Q: The target is UPF0102 protein SAMN05216578_11261, from Gammaproteobacteria.

Target sequence: MVSGRRTLRQISGDQAERHAEQLLLGAGMRLLARNYRCKQGELDLVMRDADTVVFVEVRYRRRDLWGDAAETVDWRKQKRVIAAAHHYLLTHPHLANQPCRFDVIAAIGDPADPASYRWLREAFTC

Starting nanobody sequence, numbered sequentially: EVQLVESGGRLVRTGGSLRLSCAASGFTTDSRMIGWFRQAPGKEREVVAAIDWFTGTTTHASFVKGRFTISRDNAKNTVYLQMNSLKPEDTAVYYCAAAIIERGGGMRYKLYWGQGTQVTVSS

Predicted complex (target, then binder):
Amino acid sequence: MVSGRRTLRQISGDQAERHAEQLLLGAGMRLLARNYRCKQGELDLVMRDADTVVFVEVRYRRRDLWGDAAETVDWRKQKRVIAAAHHYLLTHPHLANQPCRFDVIAAIGDPADPASYRWLREAFTC
Amino acid sequence: EVQLVESGGRLVRTGGSLRLSCAASGFTTDSRMIGWFRQAPGKEREVVAAIDWFTGTTTHASFVKGRFTISRDNAKNTVYLQMNSLKPEDTAVYYCAAAIIERGGGMRYKLYWGQGTQVTVSS
Repeated sequence: MVSGRRTLRQISGDQAERHAEQLLLGAGMRLLARNYRCKQGELDLVMRDADTVVFVEVRYRRRDLWGDAAETVDWRKQKRVIAAAHHYLLTHPHLANQPCRFDVIAAIGDPADPASYRWLREAFTC
Repeated sequence: EVQLVESGGRLVRTGGSLRLSCAASGFTTDSRMIGWFRQAPGKEREVVAAIDWFTGTTTHASFVKGRFTISRDNAKNTVYLQMNSLKPEDTAVYYCAAAIIERGGGMRYKLYWGQGTQVTVSS
């Protein structure tokens, strides 16, 4: 049996995703999907905020001299997120005619510290 | 407005082949997914295959693996479903659908359906 050991970076990223989910649940949202994957891309979290379907990307970086992670633009990643969102919606037709948006939760430093998180509502559009 | 018109459904024998067409027009956004769904008598509508219009990336439901192929012709704004090795359980109304996130007074998910085309596979 080959070890499935994760790196410290993967463990911190998983912690950030779980914390982000809890933050969004605490804000009154409902979880629709976690780690949705398709050939076109992937979605970290899909949430429901009242009638709105919210596609959430969680970004984690250790605090170093890199700067603000929330300001980093990765157009290739955004395109894959948008493609995965279309796939999700096509396969969940009961969500038709609902508002939707893309949010980013950026975590810098300690993923266990709530002060490390910034929630950017409507961080990008199609 | 977005319009999807299916064609090509008919009666075929078990083991036969059939190609469905979906002519698509009226799109107002750059990003879209188009898919084929089917609804057999007494069953819920289910996704058969989907194609990303921009990249051409395809997915297929496991129950049609190897038998059905989705494709597109961008010059004709048309999506196809090639169905081979047809079985009686493939009998259904086949629908073309487009999932589009459109801007207006905010982003909104829109799902547009065609009227459907009947496929009947006889024993």

A: All structures and binding outcomes discussed here are computed, not measured.

Q: How does the binder fare with Thr57→Asp + Thr58→Gln + Ala97→Trp?

A: In CDR2, Thr57 rests against target Lys39 and Gln40, and the Thr58 backbone hydrogen-bonds to that lysine. Ala97 in CDR3 grazes target Leu90. Predicted affinity is far lower, so the start remains the incumbent, the best design so far. No reliable pose emerges, though tryptophan may be too large for an alanine's space.

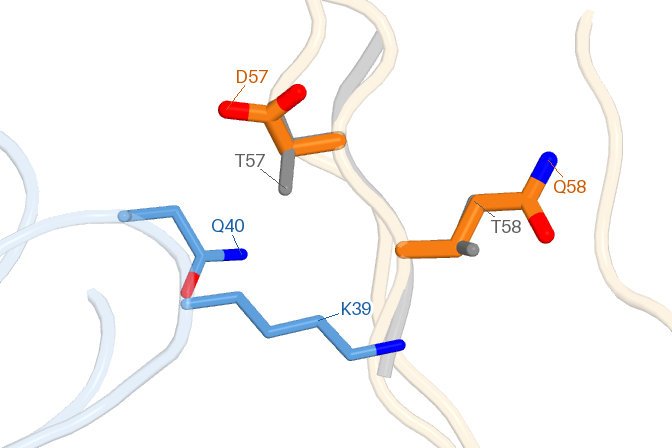
Thr57→Asp + Thr58→Gln overlaid on the earlier pose, with old side chains gray, new ones orange, and target Lys39 and Gln40 blue. The close-ups each come from a single predicted structure, whose polar contacts are dashed; the text counts only contacts that most of the models share.

Q: What about Ile34→Arg + Asp52→Gly?

A: Ile34 in CDR1 has no steady target contact, while Asp52 in CDR2 leans on target Gln40. The design scores far below the incumbent and cannot be placed confidently. Position 34 usually points into a nanobody's core, where a charge could disturb the fold.

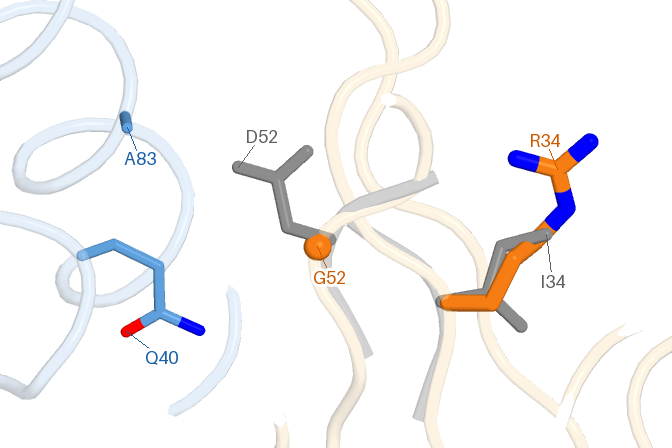
Ile34→Arg + Asp52→Gly overlaid on the earlier pose, with target Gln40 and Ala83.

Q: And Ile34→Pro + Leu111→Val?

A: Ile34 lies off the interface, and Leu111 in CDR3 meets target Pro93 and Ala96. This pair underperforms in silico, with an uncertain pose. Proline may also compromise the fold, and valine has less reach than leucine.

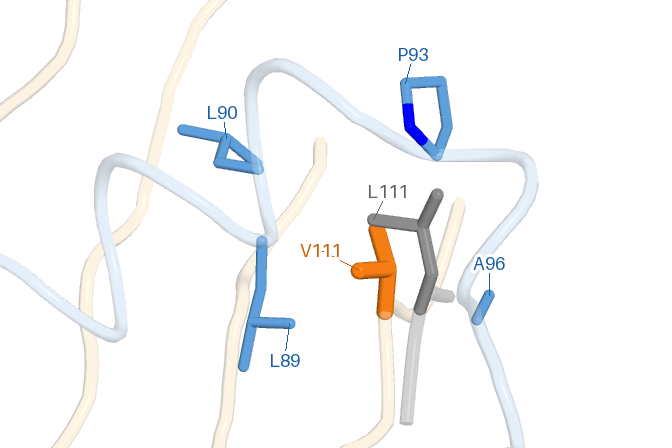
Leu111→Val with target Leu89, Leu90, Pro93 and Ala96.

Q: What happens with Ser31→Gln + Arg32→Tyr + Met33→Thr?

A: These CDR1 residues gather around target His86: Ser31 bonds to it through the backbone, Arg32 brushes it, and Met33 contacts it along with target Gln40, His87 and Leu90. Predicted affinity is far higher, and this becomes the incumbent.

Gln31 lies against target Lys79 and Ile82 and hydrogen-bonds to the lysine's backbone. Thr33 hydrogen-bonds to target His86, which Tyr32 only skims. Binder Asp30 gains a salt bridge to target Lys79, and binder Phe54 reaches target Trp75, although some contacts go, including Asp52's packing against target Gln40. A smaller residue at 33 may let the loops settle against the target helix, but the credit belongs to the set.

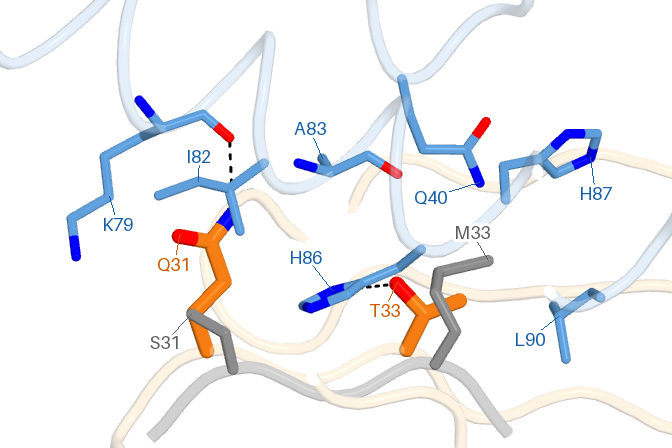
Ser31→Gln + Met33→Thr with target Gln40, Lys79, Ile82 and His86.

Q: How does Phe54→Tyr + Thr58→Lys compare?

A: Phe54 in CDR2 sits against target Trp75 and Lys79, while Thr58 now only grazes target Lys39 and Gln40. Predicted affinity is essentially unchanged, and the incumbent stays. Both replacements keep those contacts, suggesting that either aromatic ring serves at 54 and that little depends on the side chain at 58.

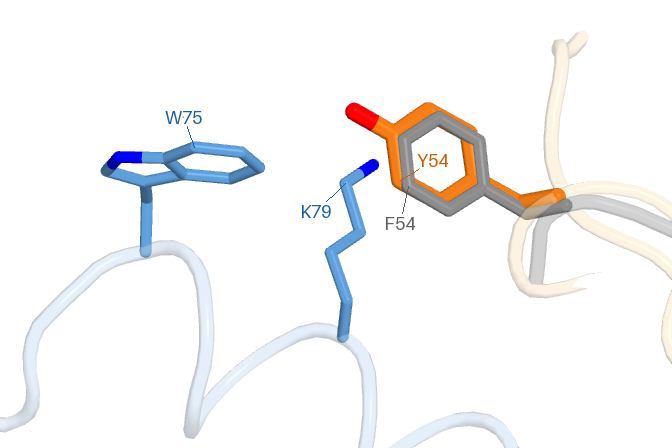
Phe54→Tyr with target Trp75 and Lys79.

Q: What does Tyr32→Ser + Asp52→Met + Ile101→Tyr do?

A: Tyr32 skims target His86, and Asp52 contacts target Ala83. Ile101 in CDR3 nestles among target His86, Cys100, Phe102 and Cys126, its backbone bonded to the histidine. The design underperforms heavily in silico and has no dependable pose. Tyrosine may overfill the isoleucine's largely nonpolar niche, though the other substitutions could contribute.

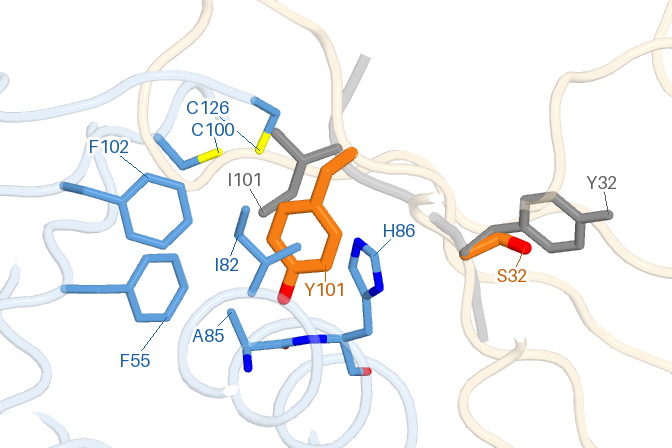
Tyr32→Ser + Ile101→Tyr overlaid on the earlier pose, with target His86, Cys100, Phe102 and Cys126.

Q: And Ile100→Pro + Arg108→Lys, both in CDR3?

A: Ile100 brushes target His86. Arg108 lies along target Asn97 and Pro99 and hydrogen-bonds to the asparagine's backbone. The pair scores far below the incumbent, leaving no trustworthy pose. Proline could distort the loop, and lysine may not reproduce the bonding of arginine's flat guanidinium group.

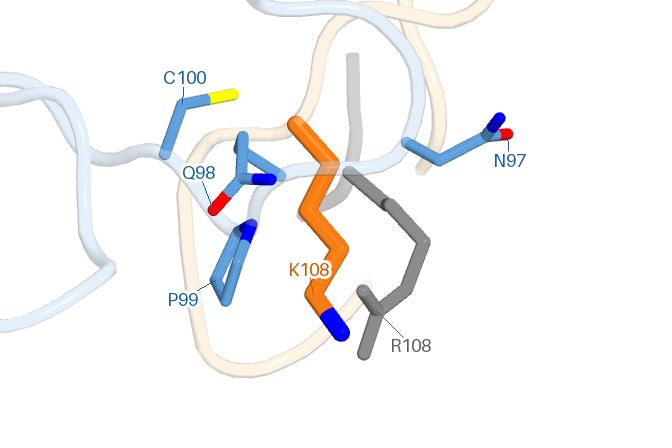
Arg108→Lys overlaid on the earlier pose, with target Asn97, Gln98, Pro99 and Cys100.

Q: What comes of Gln31→Asn + Asp52→Ser?

A: Gln31 touches target Ile82 and bonds to the backbone of target Lys79, while Asp52 meets target Ala83. Predicted affinity is lower. Both new side chains make only glancing contact, and the hydrogen bond disappears. Asparagine keeps the amide but is one carbon shorter, so reach probably matters.

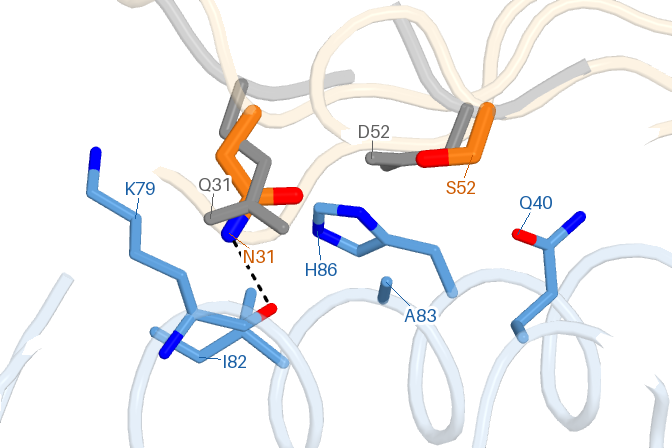
Gln31→Asn + Asp52→Ser with target Gln40, Lys79, Ile82, Ala83 and His86.

Q: How about Phe54→Ser + Lys110→Ala?

A: Phe54 covers target Trp75 and Lys79, and Lys110 in CDR3 hydrogen-bonds to target Asn97. The result scores far below the incumbent. Ser54 hardly reaches target Lys79, and Ala110 has no stable contact. Binder Asp30 and Gln31 also lose their hold on that lysine, so the ring may help organize the whole patch.

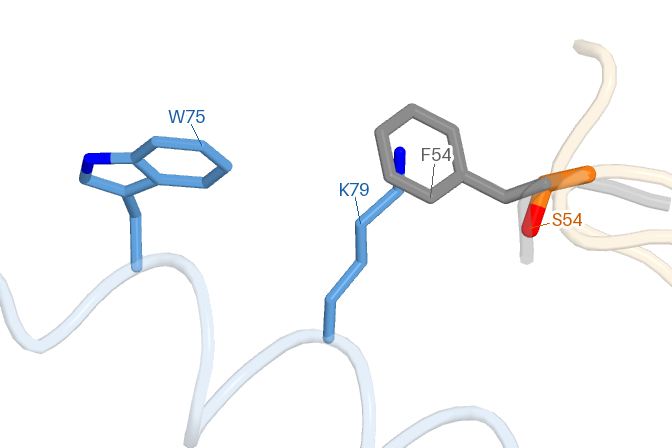
Phe54→Ser with target Trp75 and Lys79.

Q: Where does Ala99→Gly + Tyr109→Leu land?

A: In CDR3, Ala99 contacts target His86, Leu89 and Leu90. Tyr109 lies among target Phe55, Ala85, Leu89 and Leu95, bonding to the backbones of target Ala85 and Leu89, while its own backbone pairs with target Asn97 and Gln98. The design outperforms the incumbent in silico and replaces it.

Leu109 keeps the backbone pairing and fits against target Val53, Phe55, Leu89 and Cys100, whereas Gly99 makes only faint contact. This hydrophobic pocket plausibly suits leucine well enough to offset the tyrosine's lost hydrogen bonds.

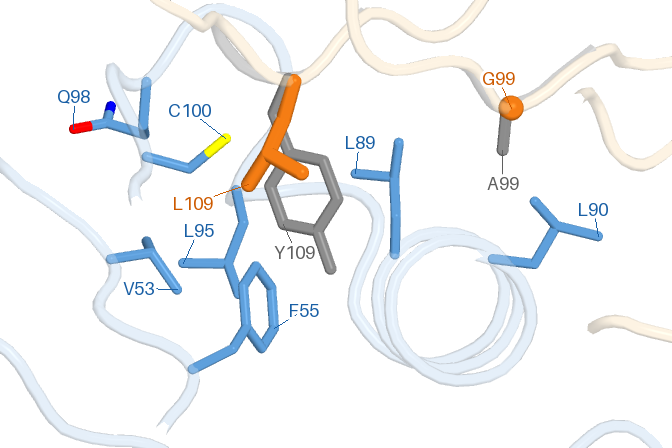
Ala99→Gly + Tyr109→Leu with target Val53, Phe55, Leu89, Leu90 and Cys100.

Q: What follows from Gln31→Leu + Leu109→Tyr?

A: Gln31 now hydrogen-bonds to target Lys79 and touches target Ile82, and Leu109 occupies the pocket. Predicted affinity is lower. Leu31 shifts to target His86 and Cys126. Tyr109 meets target Leu89 and Ala96 but misses target Val53 and Phe55, and binder Lys110 loses its hydrogen bond. That fits a preference for leucine at 109, although losing the amide at 31 may also cost something.

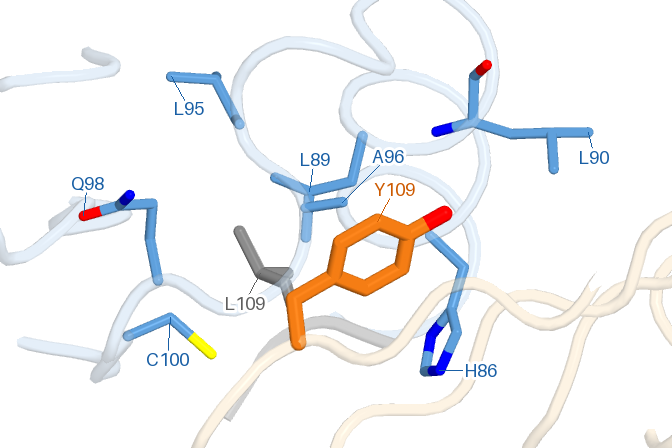
Leu109→Tyr with target Leu89, Leu90, Ala96 and Gln98.

Q: And Gln31→Phe + Ala50→Asn + Asp52→Trp?

A: Gln31 holds target Lys79. In CDR2, Ala50 lightly touches target Gln40, His87 and Leu90, and Asp52 grazes target Gln40 and Ala83. This design underperforms by a wide margin in silico, without a convincing pose. All three side chains grow, so crowding is a reasonable guess.

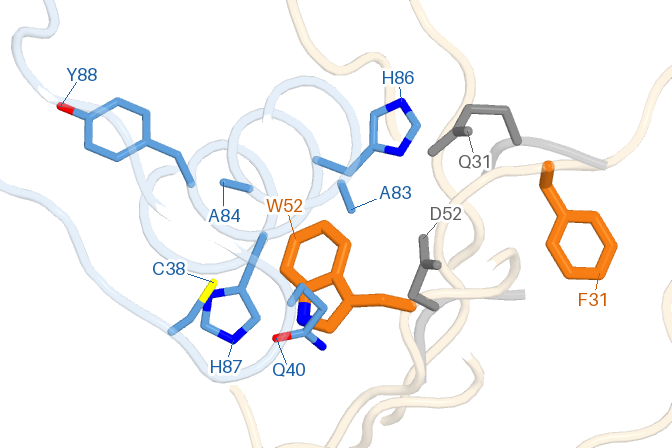
Gln31→Phe + Asp52→Trp overlaid on the earlier pose, with target Gln40, Ala83, His86 and His87.

Q: What is the effect of Ala50→His + Phe54→Asn + Leu109→Gln?

A: Ala50 has only light contacts, Phe54 rests on target Trp75 and Lys79, and Leu109 fills the pocket by target Val53 and Phe55. Predicted affinity is much lower. The pose is unresolved, but turning two hydrophobic contacts into polar amides is a likely liability, since burying an amide costs its bonds to water.

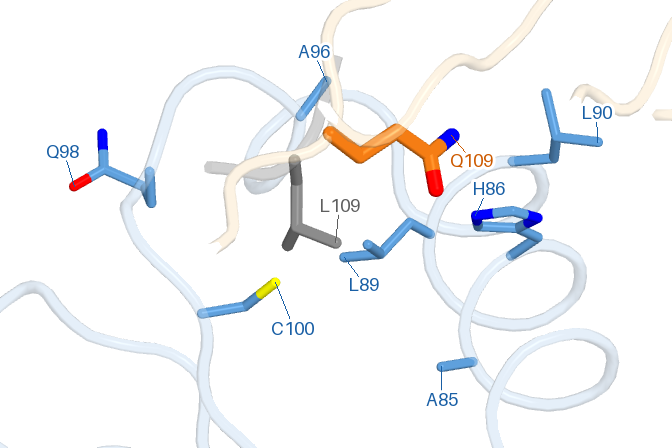
Leu109→Gln with target Ala85, Leu89, Gln98 and Cys100.

Q: How does Thr57→Asn + Met107→Phe do?

A: Thr57 contacts target Lys39 and Gln40. Met107 in CDR3 pairs backbones with target Cys100 and also lies against target Arg101, Phe102, Thr125 and Cys126. The design scores below the incumbent, even though Asn57 adds hydrogen bonds to both its neighbors. Phe107 keeps the pairing but trades target Arg101 for target Phe124, and binder Ile101 loses target Cys126. A rigid ring may fit less well than flexible methionine.

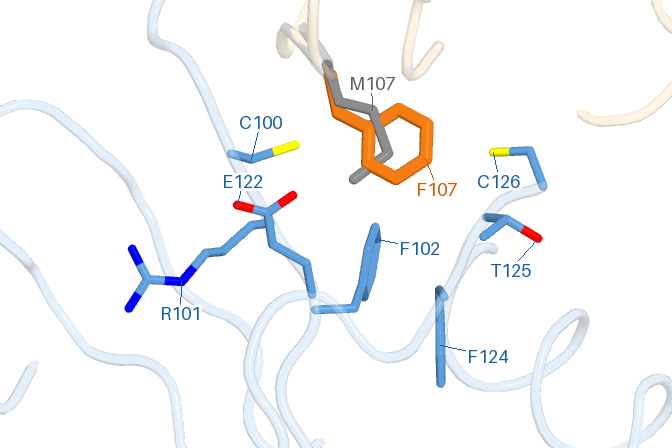
Met107→Phe with target Cys100, Arg101, Phe102, Phe124 and Cys126.

Q: What about Thr59→Ile + Arg103→Lys?

A: Thr59 in CDR2 touches target Lys39 and hydrogen-bonds to target His87, and Arg103 in CDR3 bonds to target Thr125. In silico, the pair underperforms. Ile59 retains the packing without the hydrogen bond, and Lys103 scarcely reaches target Thr125 and Cys126. Either missing bond could explain the drop.

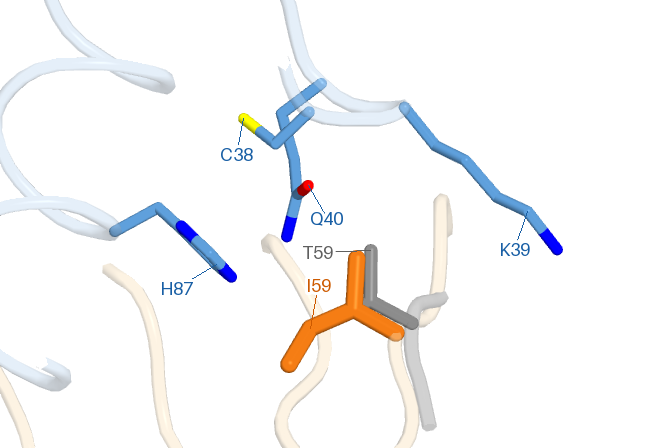
Thr59→Ile with target Cys38, Lys39, Gln40 and His87.

Q: And Ala50→Ser + Arg103→Ala + Met107→Trp?

A: Ala50 skims the target, Arg103 bonds to target Thr125, and Met107 spans the target's Cys100 strand and C-terminal tail. Predicted affinity is far lower. Ser50 stays marginal and Ala103 loses contact, while Trp107 keeps the backbone pairing but leaves target Arg101 and Phe102. Again, a ring at 107 and the loss of arginine at 103 are both plausible causes.

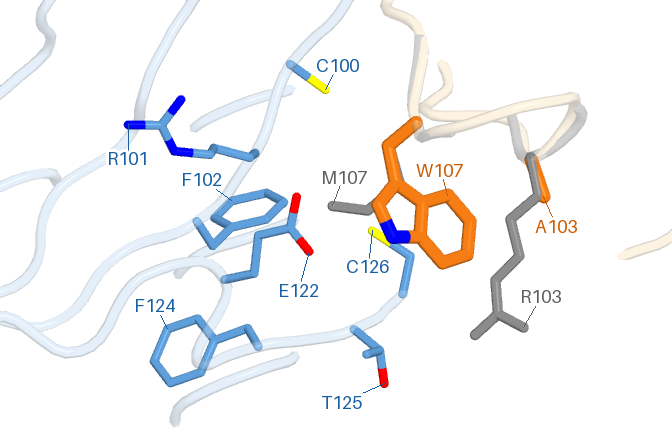
Arg103→Ala + Met107→Trp with target Cys100, Arg101, Phe102, Thr125 and Cys126.

Q: What happens with Thr55→Ser + Gly99→Ala?

A: Thr55 in CDR2 has no steady target contact, and Gly99 only brushes target His86, Leu89 and Leu90. The design scores above the incumbent and takes its place. Ala99 presses against target His86 and Leu90 again, Ser55 stays off the interface, and binder Ile101 loses its backbone bond to target His86. The restored methyl probably fills a small gap or steadies the loop, hinting that the earlier gain with Leu109 comes despite the glycine.

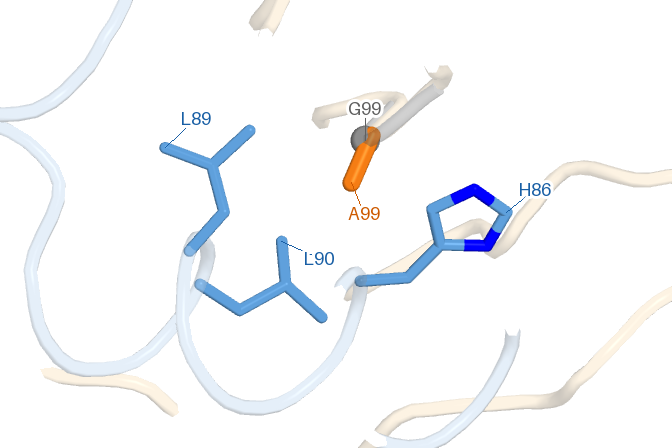
Gly99→Ala with target His86, Leu89 and Leu90.

Q: How does Ala50→Val + Arg108→His + Leu109→Ile compare?

A: Ala50 grazes target Gln40 and Leu90. Arg108 runs along target Asn97, Gln98 and Pro99, bonding to the asparagine's backbone, and Leu109 sits in its pocket. Predicted affinity is lower. Val50 remains peripheral, His108 keeps only target Pro99, and Ile109 loses target Phe55 while gaining target Leu95 and Ala96. The lost arginine bond or the altered pocket fit may outweigh the new contacts.

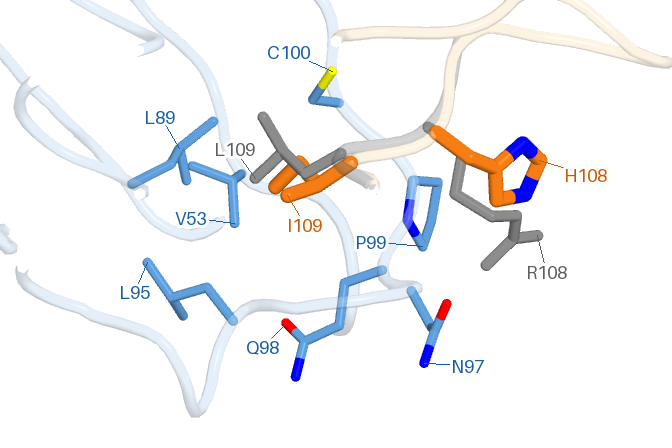
Arg108→His + Leu109→Ile with target Val53, Leu89, Leu95, Asn97 and Pro99.

Q: Which design is best overall?

A: It is the incumbent carrying Ser31→Gln + Arg32→Tyr + Met33→Thr + Thr55→Ser + Tyr109→Leu, with position 99 back at alanine. Its predicted affinity is far higher than the start's, and its interface is modelled with confidence.

Its sequence is: EVQLVESGGRLVRTGGSLRLSCAASGFTTDQYTIGWFRQAPGKEREVVAAIDWFSGTTTHASFVKGRFTISRDNAKNTVYLQMNSLKPEDTAVYYCAAAIIERGGGMRLKLYWGQGTQVTVSS

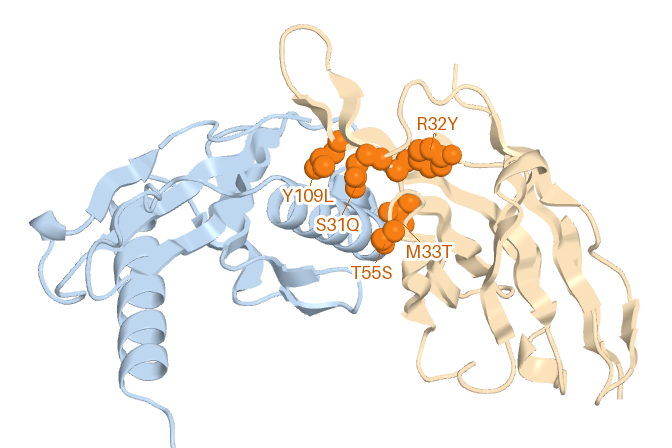
The whole final complex, with the target pale blue, the binder pale orange, and side chains that differ from the start as orange spheres.

Q: What does this target want from a binder?

A: The predictions favor a CDR3 that pairs its backbone with target Asn97, Gln98 and Cys100 and supplies nonaromatic hydrophobic side chains: Leu109 for the pocket at target Val53, Phe55 and Leu89, Met107 and Ile101 beside target Phe102, and Ala99 against the helix. Around these, binder Arg103 hydrogen-bonds to target Thr125, and binder Arg108 and Lys110 to target Asn97.

Along the helix, they favor a long amide at binder position 31 for target Lys79, a small threonine at 33 for target His86, and an aromatic ring at 54 for target Trp75.

They disfavor designs with rings at binder positions 101 or 107, bulk at 52, small polar residues at 54, glutamine at 109, proline at 34 or 100, or arginine at 34. Because every design changes several residues together, each single-position preference remains an inference.